# Tuning a minibinder against a HigA family antidote protein

The starting design is a helical minibinder of 87 residues. Its target is a HigA family addiction module antidote protein from Bacteroidales.

Target sequence: MGNLGEPFIPTHPGEIVKEELEYRGISQKSFAKVVGVSYTMLNDILNGKRPMSTEFALLMEAAIGISADLLVNMQTRYNLQMARKDQKNIDRFEKLRNICASLL

Starting design: GREALLAAIKELLKKILGVVKTGDSSRADEFESLVDSFLEKVREFVAAGGEISDKITGRLSFYLNLYAVQVPEERYEKVHAKAAAEN

Co-folded model of the target and the binder:
Amino acid sequence: MGNLGEPFIPTHPGEIVKEELEYRGISQKSFAKVVGVSYTMLNDILNGKRPMSTEFALLMEAAIGISADLLVNMQTRYNLQMARKDQKNIDRFEKLRNICASLL
Amino acid sequence: GREALLAAIKELLKKILGVVKTGDSSRADEFESLVDSFLEKVREFVAAGGEISDKITGRLSFYLNLYAVQVPEERYEKVHAKAAAEN
């Protein structure tokens, strides 16, 4: 069943780059060669295995017209969402919040 | 037919990506209008016996996530609720 009401899922900025390349019919291998990055680095970013740097975001804007501001914002949101969902962080932050509440 | 409706749906997804990828919040009305058109075409497609794939619904969901980065939460929630009601 297709369902657009599913819970919000963290979105890595590499997904928009991957979608754009698919629409243009450009292989990741060819794109990596054109923009001067290794295929492995490009593939890792586009599959969410490596964070997208500001410099890489500017390169995407120049090459395929995706707003660098959008990409940087998405990476920041992704990092926060992933960190907040990490159980070790959840436990740590709850303990800290309890400690800080007793200081007020 | 169904094939023409499906082609129109895919073309609308392409237009939605083209707008949302710019990060230009001044185009928010254009984005929302394209989503409305998409939802109308989906209704027509289903009424004609078509079945919407998870890939198509997943792509719209992805573009709505991109939209959420660009606009106040209130605008995003309104569009998301409208899209969710169609499922």
């Amino acid at each position: 069943m297709g369902n657009l009401g599913e819970p919000f899922i963290p979105t890595h900025p590499g997904e928009i780059v991957k979608e754009e390349l698919e629409y243009r019919g450009i292989s990741q291998k060819s794109f990596a060669k054109v923009v001067g990055v290794s295929y492995t680095m490009l593939n890792d970013i586009l599959n969410g295995k490596r964070p997208m740097s500001t410099e890489f975001a500017l390169l995407m804007e120049a090459a395929i017209g995706i707003s660098a501001d959008l990409l940087v914002n998405m990476q920041t949101r992704y990092n926060l969402q992933m960190a907040r969902k990490d159980q070790k962080n959840i436990d740590r932050f709850e303990k800290l919040r309890n400690i800080c509440a007793s200081l007020l | 037919g169904r094939e023409a409706l499906l082609a129109a749906i895919k073309e609308l997804l392409k237009k939605i990506l083209g707008v949302v990828k710019t990060g230009d919040s001044s185009r928010a009305d254009e984005f929302e209008s394209l989503v409305d058109s998409f939802l109308e075409k989906v209704r027509e497609f289903v009424a004609a016996g078509g079945e919407i794939s998870d890939k198509i619904t997943g792509r719209l969901s992805f573009y709505l996530n991109l939209y959420a980065v660009q606009v106040p939460e209130e605008r995003y929630e309104k569009v998301h609720a409208k899209a969710a009601a169609e499922n």

Binder helices 1 and 3 lie against a target surface that is partly nonpolar (I16, L70, M74) and partly acidic (E19, E20, E22), while helix 4 meets the target's N-terminal loop. All structures and binding effects here are computational predictions, with no experimental measurement behind them.

Each variant is compared with its parent, the best design up to that point.

## L to I at position 66

This swap is predicted to improve binding greatly and is carried forward. In helix 3, isoleucine keeps leucine's contacts with target I16 and M74 and adds L70, while binder V69 also reaches M74. Branching closer to the backbone probably fits this nonpolar patch more snugly.

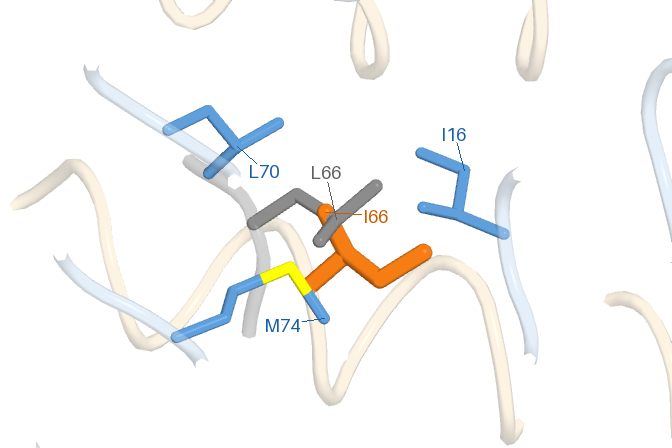
L (gray) to I (orange) at position 66 is shown with target I16, L70 and M74 (blue). Dashes in these pictures mark polar contacts in a single prediction; the text follows the consensus of the predictions, so the two can differ.

## V to R at position 20

Arginine here is expected to hurt badly. The parent's valine only grazes target L70, yet the variant cannot be placed reliably on the target. A long, charged side chain may not fit beside the nonpolar patch.

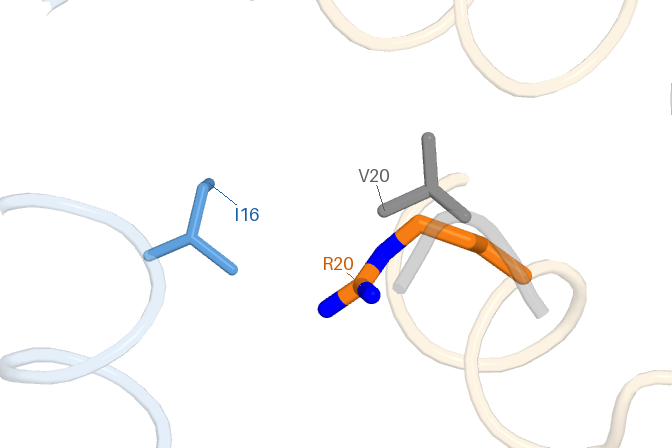
V to R at position 20 appears with target I16.

## T to N at position 22

This variant is expected to be a weaker binder. Threonine brushes target S67, asparagine brushes both G65 and S67, and binder H80 gains a hydrogen bond to the backbone of target E6. These contacts do not explain the setback.

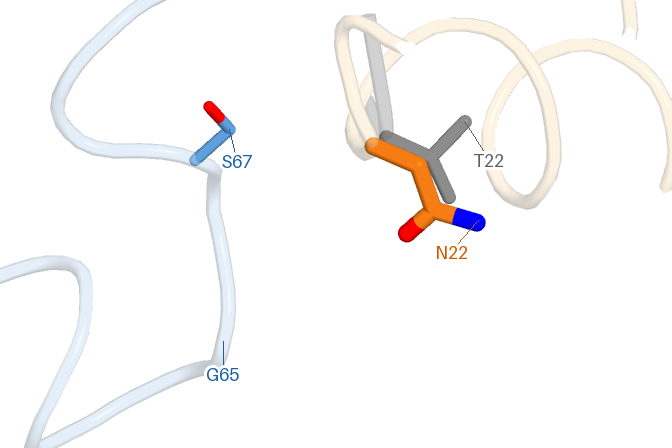
T to N at position 22 is drawn with target G65 and S67.

## K to L at position 21 and F to K at position 62

Together, these swaps are predicted to impair binding severely. In the parent, K21 forms a salt bridge with target E20, and F62 rests against target E15, I16 and E19. The variant has no dependable modelled pose. Losing the salt bridge or putting charge near I16 could be responsible, but neither swap is isolated.

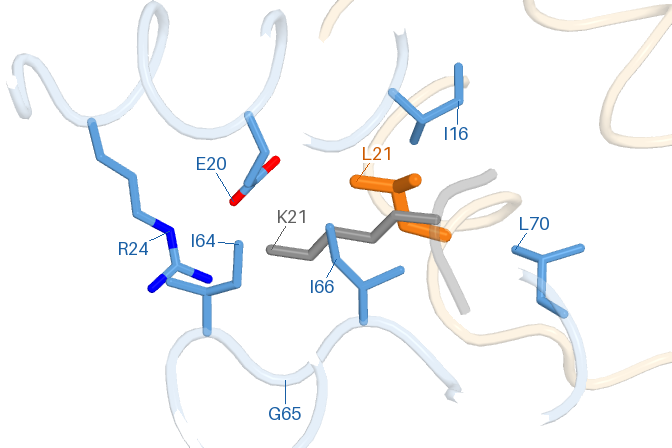
K to L at position 21 is shown among target residues including E20, R24 and I66.

## G to P at position 23

A much weaker binder is expected from this swap. The loop glycine lightly touches target S67 and L70, and with proline no reliable complex emerges. The loop may need a backbone shape that glycine adopts easily and proline's ring forbids.

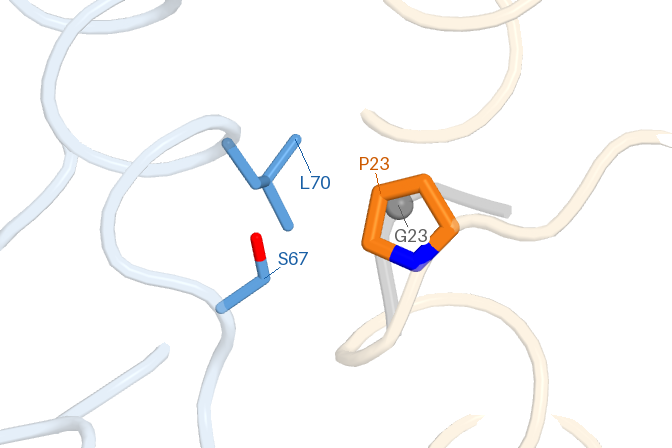
G to P at position 23 appears with target S67 and L70.

## E to V at position 86

Predicted binding is about the same, so the parent stays. Neither side chain contacts the target consistently. Binder H80 gains contacts with target G5 and E6, and binder A83 with target L4, without evident benefit.

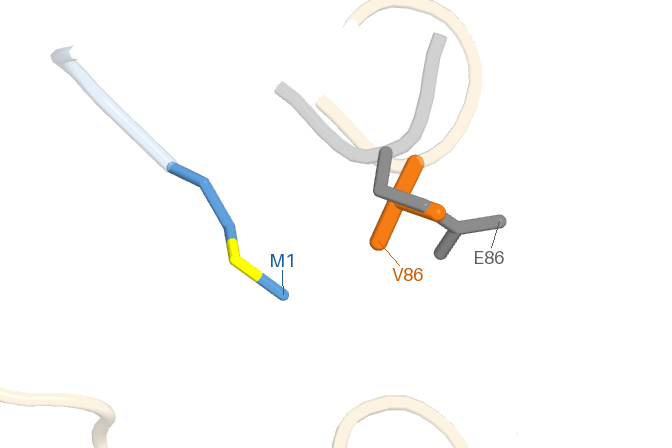
E to V at position 86 is shown with target M1, the old binder overlaid on the new pose.

## L to M at position 17

Methionine is expected to hurt. Leucine sits against target I16, E19 and Y23, whereas methionine meets E19 and E20. Binder R59 also loses its salt bridge to target E22, although binder V42 reaches target M1. Giving up I16 and Y23 for acidic neighbours is probably a poor trade for a nonpolar side chain.

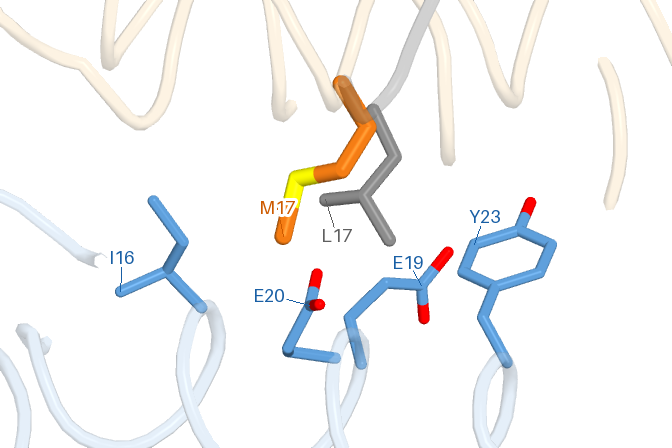
L to M at position 17 is drawn with target I16, E19, E20 and Y23.

## K to H at position 14

The swap is predicted to impair binding. Histidine keeps lysine's contact with target Y23 and adds a hydrogen bond to it, but binder L17 loses that tyrosine and binder R59 loses its bridge to target E22. The new bond seems not to repay the disturbance around it.

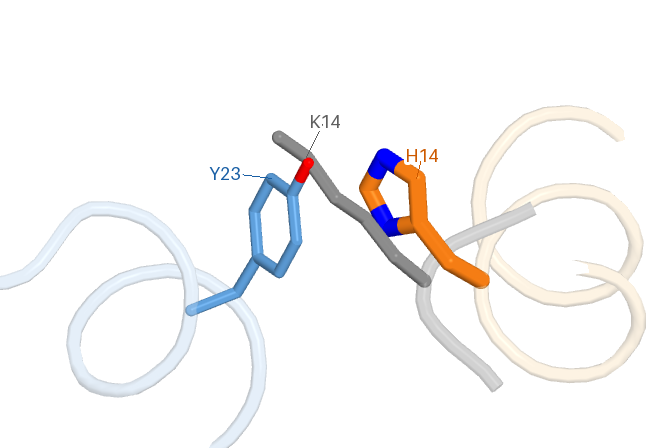
K to H at position 14 appears with target Y23.

## L to Y at position 13

Tyrosine is expected to make a weaker binder. Leucine's glancing contact with target Y23 disappears, as do binder R59's bridge to target E22 and binder Y63's packing against target E19. New contacts with target L4 and P7 apparently cannot offset these losses along the acidic helix.

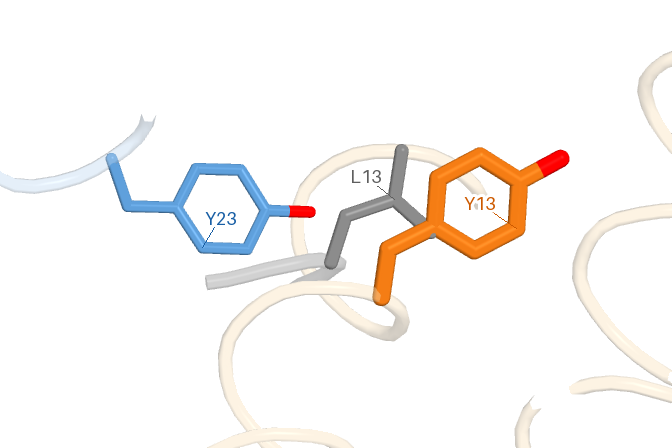
L to Y at position 13 is shown with target Y23.

## F to L at position 62

This swap is expected to help, and it joins I66 in the parent. Leucine retains phenylalanine's contacts with target E15 and E19 but gives up I16. A smaller nonpolar side chain may sit more comfortably against this helix, though the contacts alone do not show why.

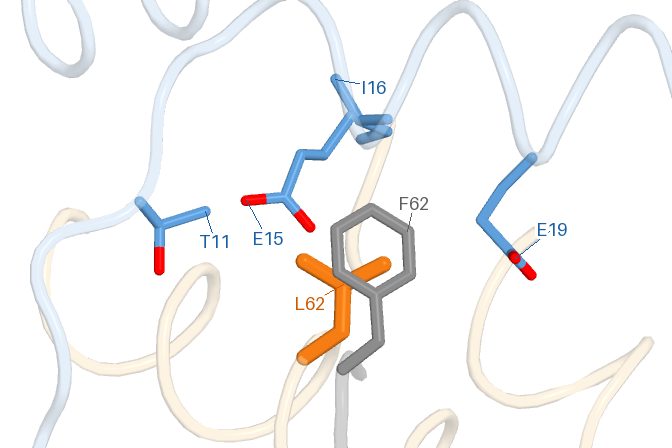
F to L at position 62 is drawn with target T11, E15, I16 and E19.

## G to N at position 23

Asparagine is predicted to impair binding. It presses against target L70, which glycine only skims, while binder Q70 loses its contact with that leucine. Taken with the proline variant, this suggests that the loop is best served by glycine's small size and flexibility.

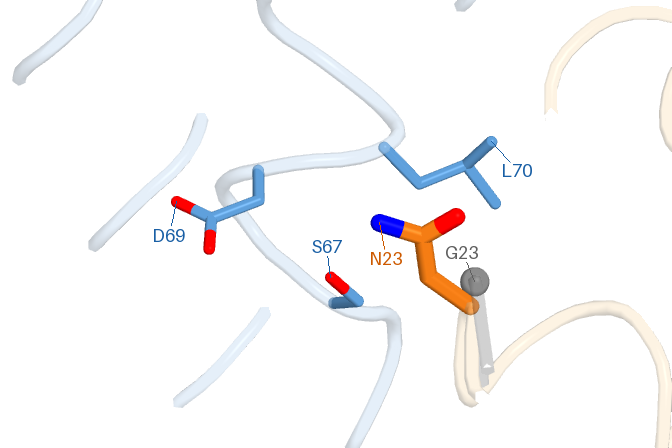
G to N at position 23 appears with target S67, D69 and L70.

## R to K at position 59 and Q to F at position 70

The double variant is expected to be a stronger binder and becomes the parent. K59 preserves arginine's salt bridges to target E19 and E22 but drops its contact with Y23. F70, like glutamine, lies against target L70, and binder V42 gains target M1. An aromatic ring plausibly suits leucine better than an amide does, but the credit belongs to the pair.

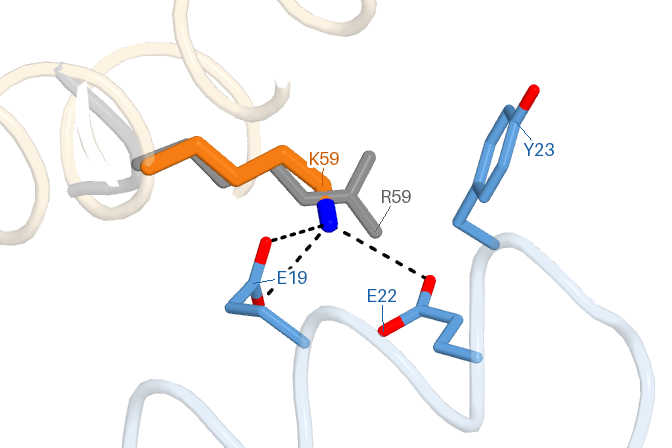
R to K at position 59 is shown with target E19, E22 and Y23.

## E to M at position 73

Little change in binding is predicted, and the swap is not kept. Both side chains lean on target F8 from helix 4, so glutamate's nonpolar stem may already supply what that ring needs.

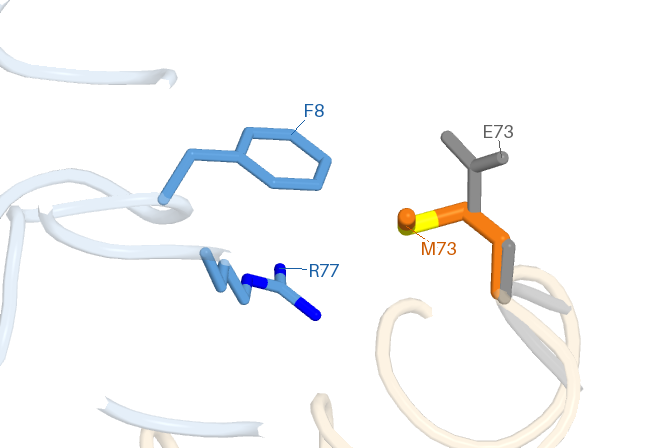
E to M at position 73 is drawn with target F8 and R77.

## K to W at position 14 and N to T at position 87

This pair is expected neither to help nor to hurt, leaving the parent in place. Tryptophan meets target Y23 as lysine does, without the neighbouring losses seen with histidine. At the binder's end, both asparagine and threonine graze target M1 and G2, and threonine adds only a faint touch on L4.

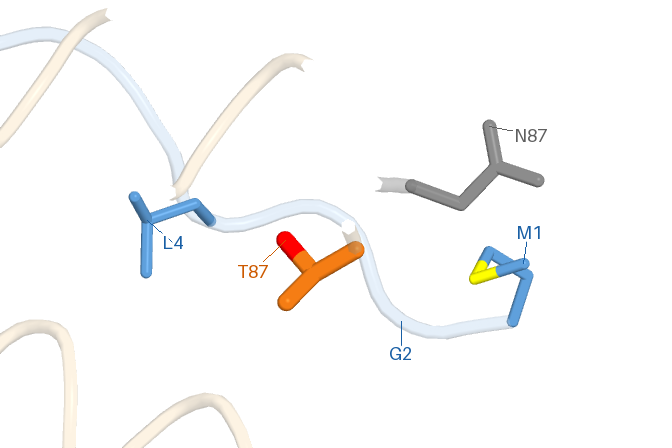
N to T at position 87 appears with target M1, G2 and L4.

## K to Q at position 55

Binding is predicted to stay about level, so lysine remains. Its salt bridge to target E22 dwindles to a light contact with glutamine. The bridge may be dispensable because binder K59 also pairs with E22.

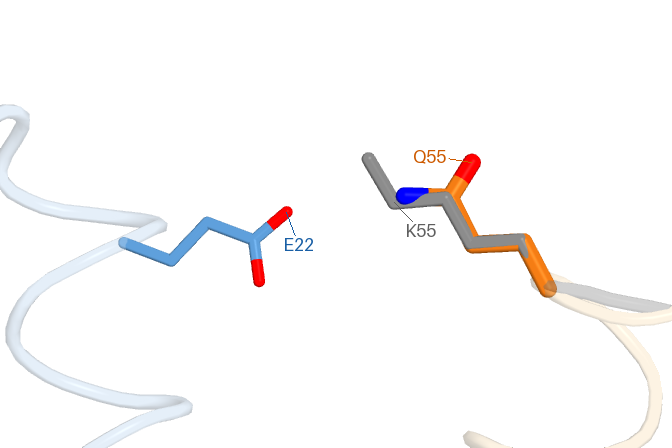
K to Q at position 55 is shown with target E22.

## K to Q at position 21

This variant is expected to bind much like the parent, which is retained. Glutamine turns the salt bridge with target E20 into a hydrogen bond, adds contact with I16 and removes a positive charge near R24. Packing against target I66 and the backbone hydrogen bond with target S67 persist. The gains and losses may cancel.

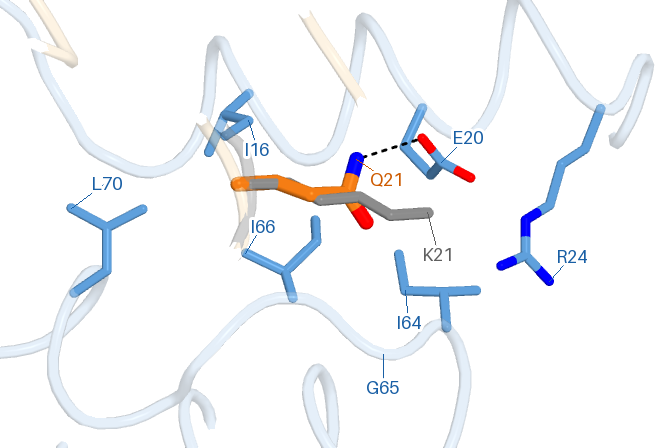
K to Q at position 21 is drawn among target residues including I16, E20, R24 and I66.

## F to Y at position 38

No real shift in binding is predicted, and phenylalanine stays. From helix 2 it contacts target M1, whereas tyrosine finds no steady partner, and binder T57 moves from target M1 to G2. The tip of the target's chain seems to tolerate rearrangement.

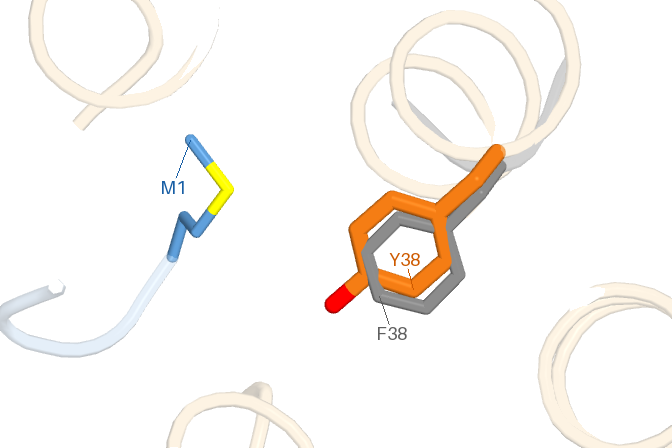
F to Y at position 38 appears with target M1.

## I to Y at position 52 and I to Q at position 66

These swaps are expected to hurt greatly and are dropped. Y52 meets target M1 more fully than isoleucine does. Q66 keeps target I16 and M74 but loses L70. Binder V69 also loses target M74 and binder K55 its salt bridge, although binder Y63 gains target I16. A polar amide in the nonpolar patch is a plausible cause, but the effects of the swaps cannot be separated.

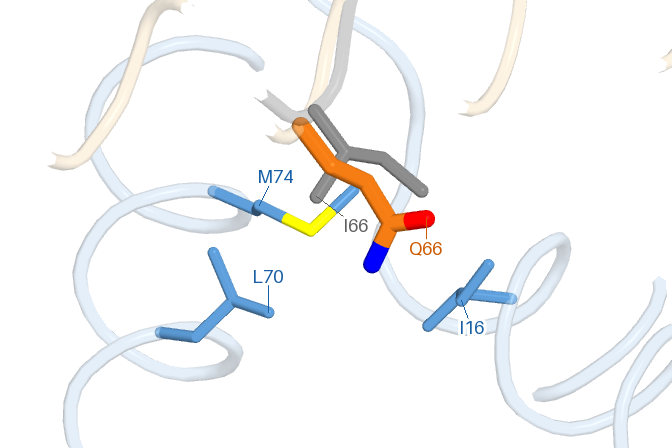
I to Q at position 66 is shown with target I16, L70 and M74.

## What this target wants from a binder

The best design combines L to I at position 66, F to L at position 62, R to K at position 59 and Q to F at position 70. It is expected to be a much stronger binder than the start.

Final design: GREALLAAIKELLKKILGVVKTGDSSRADEFESLVDSFLEKVREFVAAGGEISDKITGKLSLYLNIYAVFVPEERYEKVHAKAAAEN

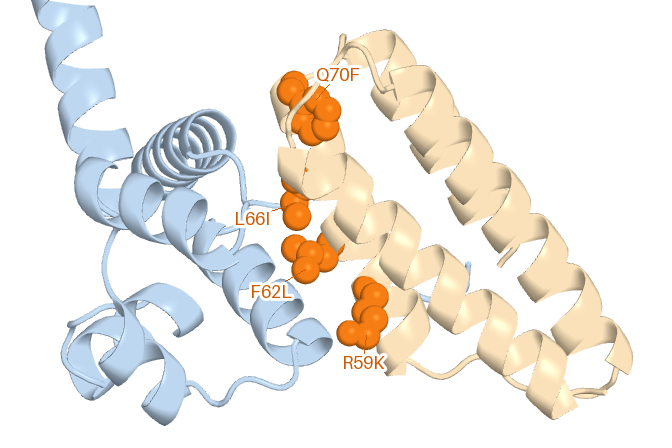
The final complex shows the target in pale blue and the binder in pale orange, with side chains that differ from the start as orange spheres.

The predictions favor well-fitted nonpolar side chains over target I16, L70 and M74, supplied by binder I66, V69 and F70, with leucines at binder positions 17 and 62 alongside. They also favor keeping a positive charge at position 59, opposite target E19 and E22, though K59 and F70 are supported only as a pair. Positions 21 and 55 accept lysine or glutamine, and the swaps at 38, 73 and 86 matter little.

In and just after helix 1, the predictions favor retaining binder L13, V20, T22 and G23, and avoiding histidine at 14 or methionine at 17. They weigh most heavily against arginine at 20, proline at 23, and the paired swaps that bring lysine to 62 or glutamine to 66, beside the target's nonpolar patch.